Side-chain preferences of a minibinder directed at a 2'-5' RNA ligase family protein

The surface covered by the binder consists of several strands and their surrounding loops on a 2'-5' RNA ligase family protein from Mucilaginibacter. It presents a mixture of aromatic, aliphatic, polar and charged groups, which the 77-residue minibinder meets mainly with its third and fourth helices and its N-terminal region. However plausible they seem, the structures and binding effects described here are computed rather than measured.

Target sequence: MDYAFYHFILPVPDHVNFMILKLKNEAKRLIGNYPSMQARAHITINNYPRKPLDADMQGFSFLSRKLGLLPSVVFEIDGFDCFNEGNNYSKTIYAKVKLSEQNKYWLKLLKDIVGESSTIPHITIARGITPDQFNRLWPHFQKREMKVKFVVSRLTILQNLLTDSDQHAKTYREFEFRGDENVLAGSDNWGINRQIKNYPSINQQISLF

Starting binder sequence: SDYDFRDVSLEDANRGAPPFADVDFTAVRERLKRHDPKLAAEFLFYARELYFADPDMARKIRPTIRELVEIAESYGD

Predicted complex (target, then binder):
């Protein structure tokens, strides 16, 4: 049986991606080639490793309805940070995603739909760099200012083929956020939470893959 | 375009994976390749993915890598 890795991401608009690409080119000039320097900017929400290649569409059958309950959301990049925990050999520098209370609630609802994760929302600048590369690069980002607002209007599922020489994950599915903005402002948290719970969880659905 | 995880060697991925410090990733991949080339490709992918993983992703990937190591060991080379 063939397997795939499924990445659940929020794509960013092209103008934000170009800003991040410029920063990646600056990083390349300082530390040379590094892994994922050509990857498009995005925000990772969750991942489902080692699932059947042609995942059953019934496993995703309710996802469109649940995601359609959420409105589009405005996110903001506000400076840079790095991962100081986890893999000490491999370092990551990222653009910080600043969250309002409303965006924190929106993100909670999103994770109720697509599965819980401990991933902090971020946009990667340099990933998989060595400690020496990090020490050279981090001073250029640590106090650097970047403040950019952008709209997130859809969730994208990327599929990475495990047995293929393909260098890049491919778009597998996209789901638009079609909800009314008033859903987030509302005293009716009961209504949207109940609608989300009326459908099987993503873990129950995606486990069929 | 999406991101690319194939630029790191198995030696670097092995060194970046402390829970597998006692495992030779190159030997595991070669053993898998002799018996099931598809599993060898999966192992290479997950070893590289672990190298780039944040803590949540690493937690999800480690069991898969351990299973593939056990399969390689089961071949009895």

Every mutation is made in the binder, and each mutant is compared with the parent sequence, meaning the best design up to that point.

Relative to the parent sequence, p.Phe52Asp gives a far poorer predicted binder. In helix 3, Phe52 lies against target Pro35, Arg127 and Gly128 and forms a backbone hydrogen bond to Arg127. The mutant cannot be placed reliably on the target, which suggests that a negative charge near the arginine is no substitute for the ring's packing.

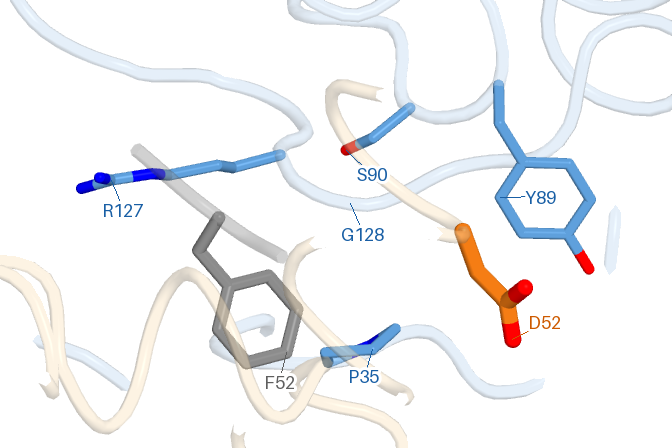
The p.Phe52Asp mutant overlaid on the parent pose, with the old side chain in gray, the new one in orange, and target Pro35, Tyr89, Ser90, Arg127 and Gly128 in blue. Here and below, any dashes link polar atoms that lie close in one sampled model; the text goes by what most predictions agree on, which may be fewer bonds.

Binding is evaluated for p.Asp7Pro, which is predicted to help greatly. The loop residue Asp7 only grazes target Pro35, and proline makes no lasting contact. Nearby, however, binder Phe5 settles against target Pro35 and Ser36, and binder Asp4 gains a hydrogen bond to the backbone of target Ala169. Proline may stiffen the loop in a shape that suits its neighbours. The mutation is carried forward.

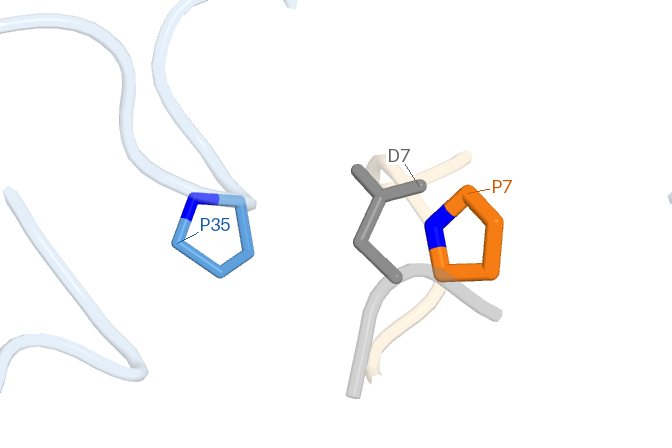
The p.Asp7Pro mutation beside target Pro35.

For p.Phe5Arg with p.Asp54His, the computed consequence is that binding holds about level. At binder position 5, arginine keeps target Ser36, gives up packing with Pro35, Ala39 and Arg127, and brings a like charge close to Arg127. In another loop, His54 trades the aspartate's hydrogen bond to target Thr119 for packing against Phe83, His122 and Arg127, with hydrogen bonds to the latter two. A loss and a gain may cancel, and neither mutation is kept.

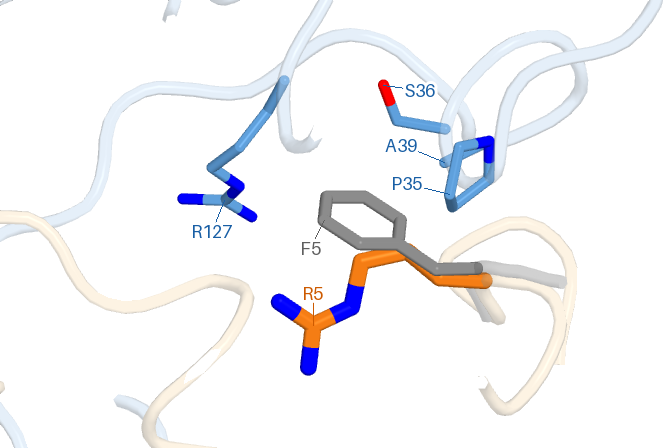
The p.Phe5Arg mutation with target Pro35, Ser36, Ala39 and Arg127.

With p.Arg48Val and p.Ile61Met in place, the binder is expected to fall far short of the parent sequence. In helix 3, valine cannot supply the hydrogen bond that Arg48 makes to target Gln167. In helix 4, Met61 retains target Phe5 and adds Pro49, while the binder's N-terminal loop loses its hydrogen bonds to target Ala169. The lost polar contacts may outweigh the added packing, although the two mutations cannot be judged separately.

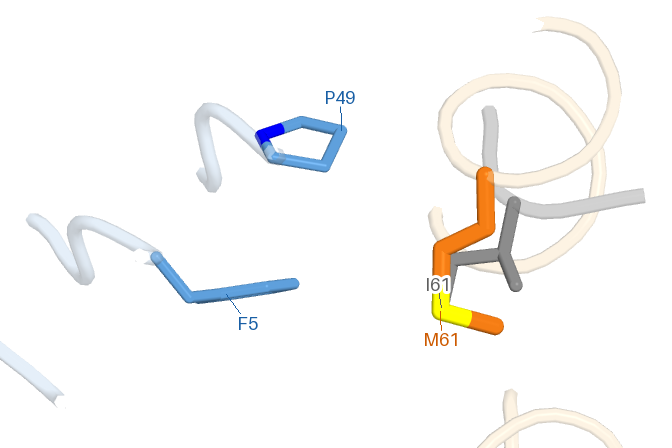
The p.Ile61Met mutation with target Phe5 and Pro49.

The mutant carrying p.Tyr46Thr and p.Tyr51His is predicted to bind much less tightly than the parent sequence. Both positions are in helix 3. Tyr46 covers target Phe5, Pro49 and Leu162 and hydrogen-bonds to the Arg50 backbone, whereas threonine finds no stable partner. Tyr51 rests on target Tyr89, Ser90 and Gly128, whereas histidine only brushes Ser90. The smaller side chains seem unable to span these surfaces.

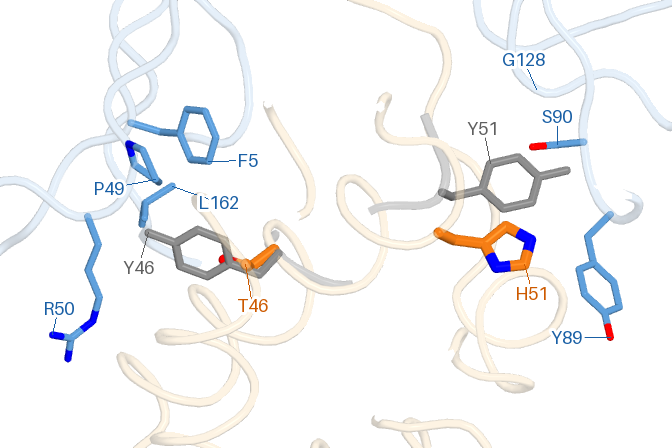
The p.Tyr46Thr and p.Tyr51His mutations with target Phe5, Pro49, Arg50, Tyr89, Ser90, Gly128 and Leu162.

Following p.Met57His, the modelled complex shows greatly impaired binding. Histidine at this helix 4 position meets target Phe5 and Asn47 just as methionine does, so the local contacts do not explain the result. Farther away, the binder's N-terminal loop loses contacts with target Pro35, Arg127 and Ala169.

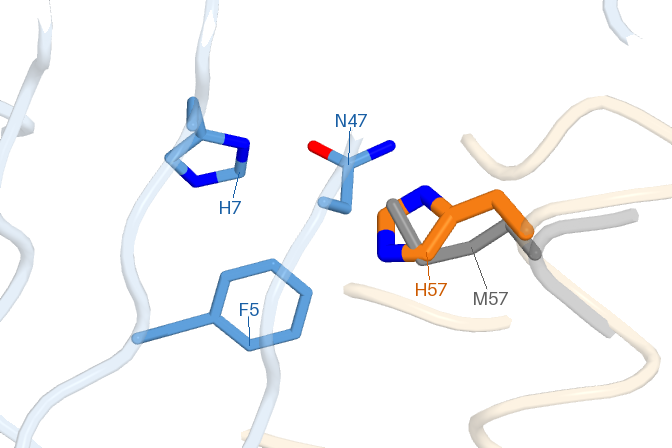
The p.Met57His mutation with target Phe5, His7 and Asn47.

Compared with the parent sequence, p.Asp4Ser with p.Phe5Trp yields a better predicted binder. In the N-terminal loop, Ser4 stays against target His168 and bonded to the Ala169 backbone, but lacks the aspartate's hydrogen bond to His168. Trp5 retains target Ser36, Ala39 and Arg127 while leaving Pro35. The broader indole may cover the arginine better, though neither mutation can be credited alone. Both enter the parent sequence.

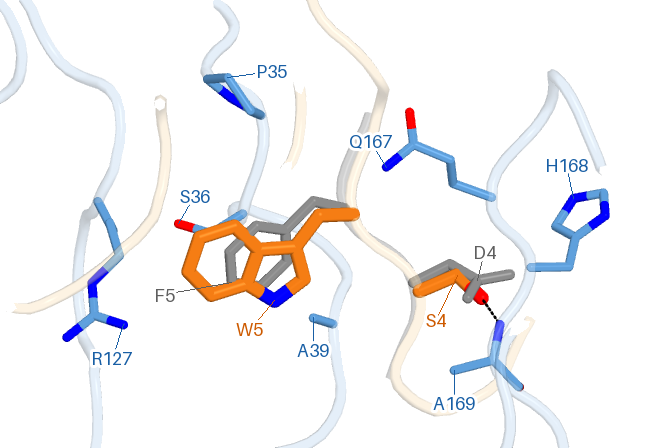
The p.Asp4Ser and p.Phe5Trp mutations with target Pro35, Ser36, Ala39, Arg127, Gln167, His168 and Ala169.

Binding is computed for p.Tyr46Arg, which hurts it severely. The tyrosine lies across target Phe5, Pro49 and Leu162 and now hydrogen-bonds to the Pro49 backbone. No dependable bound arrangement emerges with arginine. A flexible cation is probably ill suited to this nonpolar patch, especially beside target Arg50.

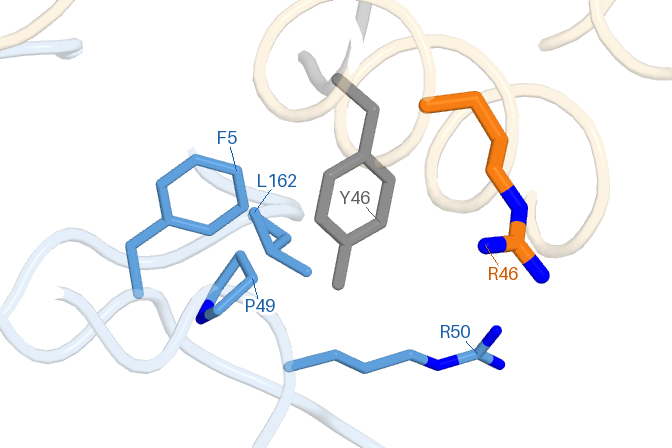
The p.Tyr46Arg mutation with target Phe5, Pro49, Arg50 and Leu162.

In the case of p.Asp56His with p.Lys60Leu, predicted binding worsens sharply. In helix 4, His56 preserves a hydrogen bond to target Ser118 but loses the aspartate's bond to that residue's backbone and its packing with Ser117. Lys60 hydrogen-bonds to target Asn46 and the Asn47 backbone and leans on Pro49, whereas leucine scarcely reaches Asn47. This polar edge appears to need hydrogen-bonding groups, which leucine lacks.

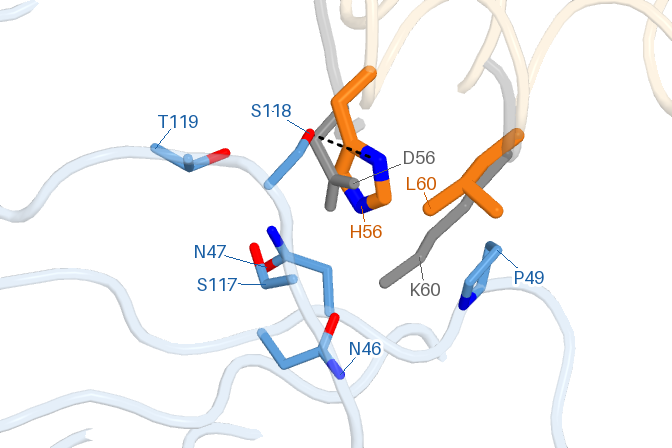
The p.Asp56His and p.Lys60Leu mutations with target Asn46, Asn47, Pro49, Ser117, Ser118 and Thr119.

Carrying p.Trp5Asp, the binder is expected to underperform the parent sequence. Aspartate touches target Pro35 and Ser36 and forms a salt bridge with Arg127, but the tryptophan's packing against Ala39 and Arg127 disappears. Since the long arginine was tolerated here, albeit alongside another mutation, size may matter more than complementary charge.

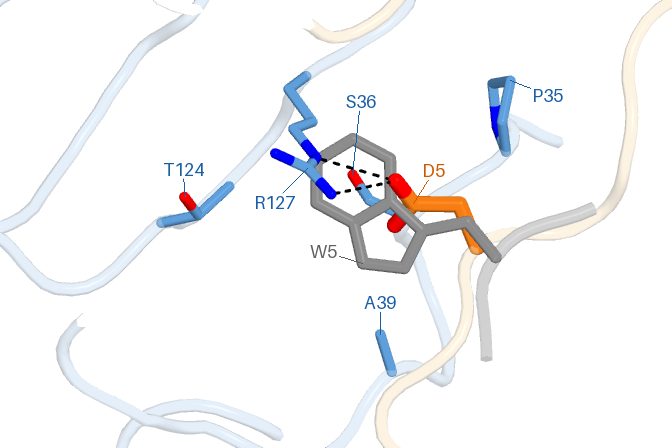
The p.Trp5Asp mutation with target Pro35, Ser36, Ala39, Thr124 and Arg127.

The mutant combining p.Tyr3Ile and p.Phe45Leu is modelled as binding far less tightly than the parent sequence. The loop residue Tyr3 sits among target Ile9, Arg40, His42 and Leu158, while isoleucine meets Leu21 and Arg40. In helix 3, Leu45 keeps target Phe5, Asn160 and Leu162 but exchanges Gln167 for Leu161. The binder shifts and loses its backbone pairing with target Arg40, suggesting that one or both rings help to set its position.

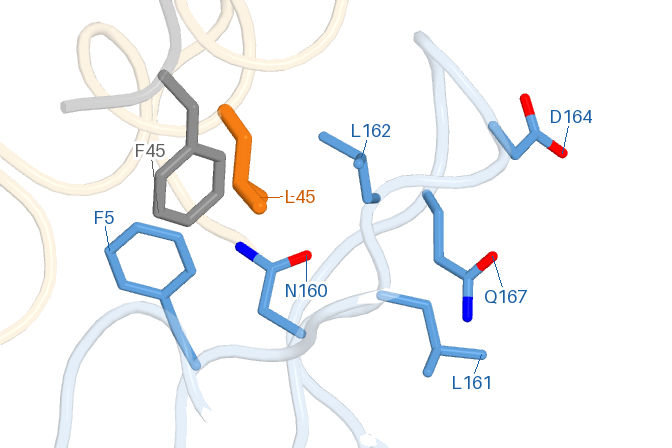
The p.Phe45Leu mutation with target Phe5, Asn160, Leu161, Leu162, Asp164 and Gln167.

After p.Arg15Lys, the complex shows much weaker predicted binding. Arg15, in helix 1, lies against target Tyr89, which lysine hardly contacts. Because the charge is conserved, the flat guanidinium group may be what suits the aromatic ring.

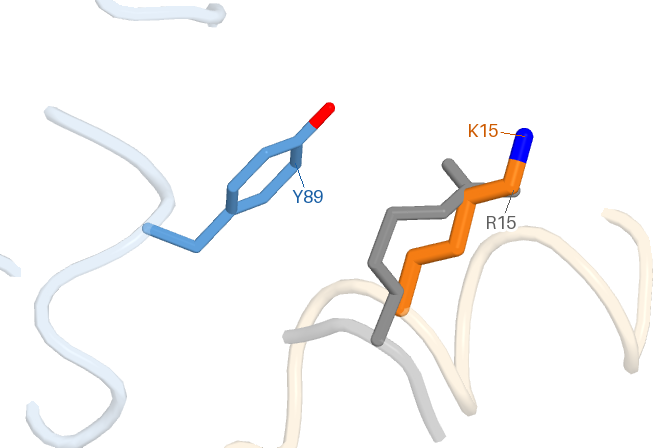
The p.Arg15Lys mutation beside target Tyr89.

Against the parent sequence, p.Arg15Ile makes a far poorer binder by prediction. Isoleucine maintains the contact with target Tyr89, although binder helix 4 loses some packing with target Pro49 and Leu208. Taken with the lysine mutant, this implies that neither charge nor nonpolar contact alone replaces arginine.

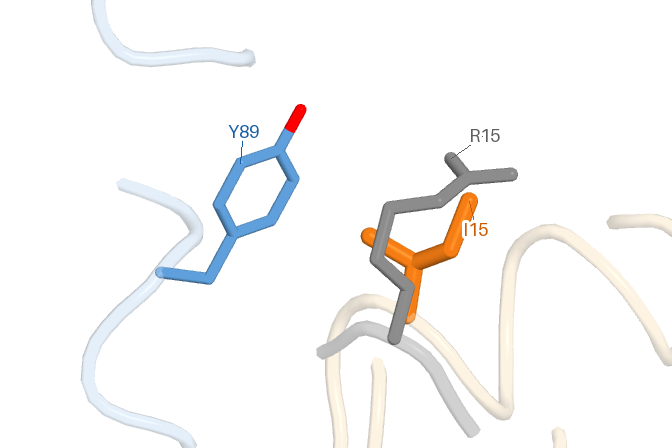
The p.Arg15Ile mutation beside target Tyr89.

Binding is modelled for p.Tyr3Phe with p.Leu39Arg, which together harm it greatly. Phe3, lacking the hydroxyl, no longer holds the tyrosine's place among target Ile9, Arg40, His42 and Leu158. In helix 3, Leu39 only skims target Leu208 and Phe209, and its replacement puts a positive charge near target Arg50. Loss of the loop's anchor, charge repulsion or both could be responsible.

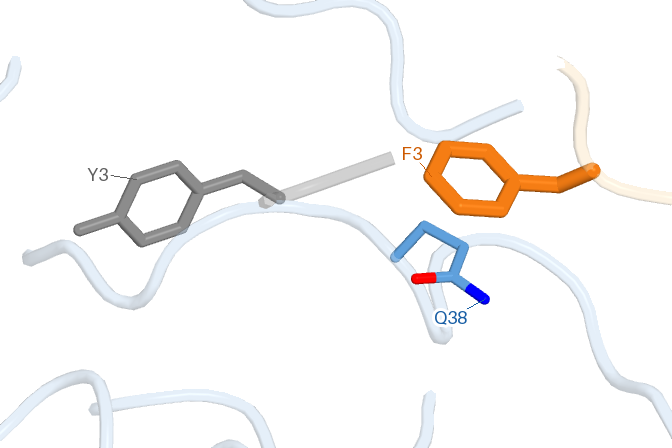
The p.Tyr3Phe mutation near target Gln38, with the parent binder overlaid on the mutant pose.

The predicted consequence of p.Met57Gln is that binding deteriorates steeply. Methionine fits against target Phe5 and Asn47, whereas glutamine leaves Phe5 and makes only glancing contact with Thr44, Asn47 and Arg127. As histidine also fares badly, the site seems to prefer a flexible, nonpolar side chain.

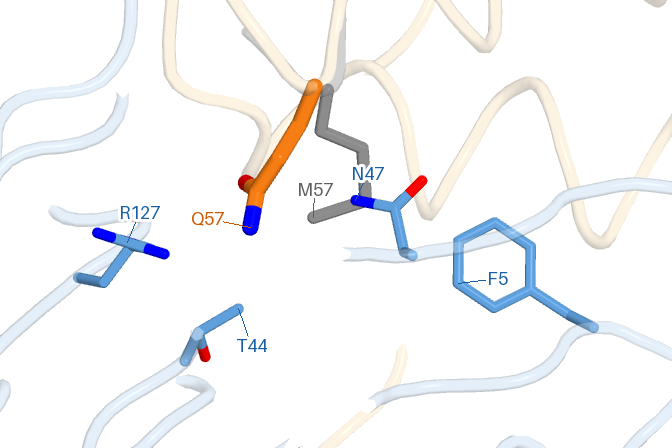
The p.Met57Gln mutation with target Phe5, Thr44, Asn47 and Arg127.

With p.Thr64Phe in place, the binder is predicted to outbind the parent sequence. Thr64, in helix 4, has only marginal contact with target Leu208. Phenylalanine reaches target Pro49 and Arg50, plausibly extending the packed surface around binder Tyr46. The mutation is retained.

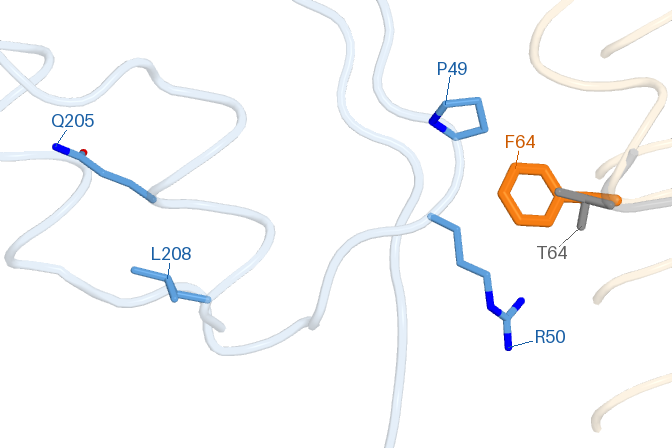
The p.Thr64Phe mutation with target Pro49, Arg50, Gln205 and Leu208.

The p.Ala41Leu mutant is expected to bind much less tightly than the parent sequence. Ala41, in helix 3, sits directly against target Thr163, and with leucine the binder's placement becomes uncertain. There is probably too little room for the larger side chain.

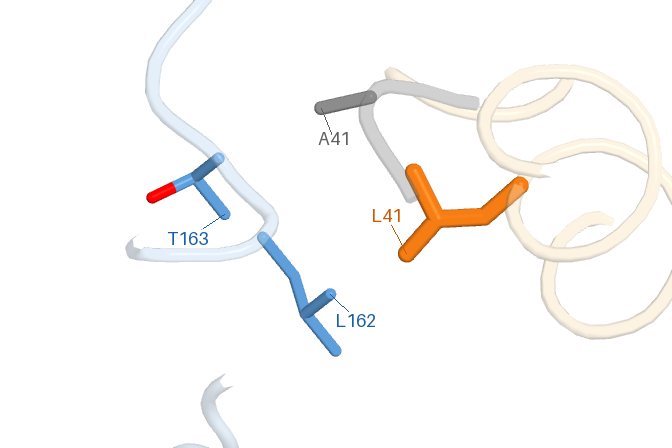
The p.Ala41Leu mutant overlaid on the parent pose, with target Leu162 and Thr163.

The best design overall carries p.Asp4Ser, p.Phe5Trp, p.Asp7Pro and p.Thr64Phe. Its interface is modelled with confidence, and its predicted binding is far better than that of the starting binder.

Final binder sequence: SDYSWRPVSLEDANRGAPPFADVDFTAVRERLKRHDPKLAAEFLFYARELYFADPDMARKIRPFIRELVEIAESYGD

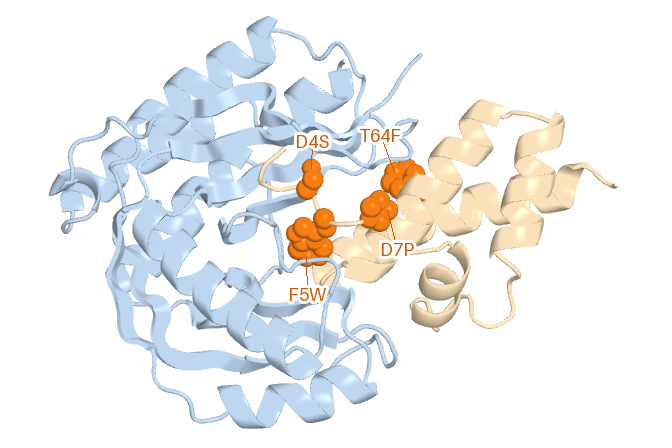
The whole final complex, with the target in pale blue, the binder in pale orange, and side chains that differ from the start as orange spheres.

For this target, the predictions favor an aromatic and nonpolar centre, with binder Phe45, Tyr46, Met57 and Phe64 covering the region around target Phe5, Pro49 and Leu162, and binder Tyr51 and Phe52 beside target Gly128. Around it they favor arginine at binder position 15 against target Tyr89, a small residue at 41, and hydrogen-bonding side chains at 48, 56 and 60. In the binder's N-terminal loop they prefer tyrosine at 3, a large side chain such as tryptophan at 5, and proline at 7. The evidence for positions 3, 45, 48, 51, 56 and 60 comes only from paired mutations and is less certain. The changes predicted to be worth avoiding are charged replacements for the rings at 46 and 52, aspartate at 5, polar residues at 57, added bulk at 41, and even the conservative exchange of Arg15 for lysine.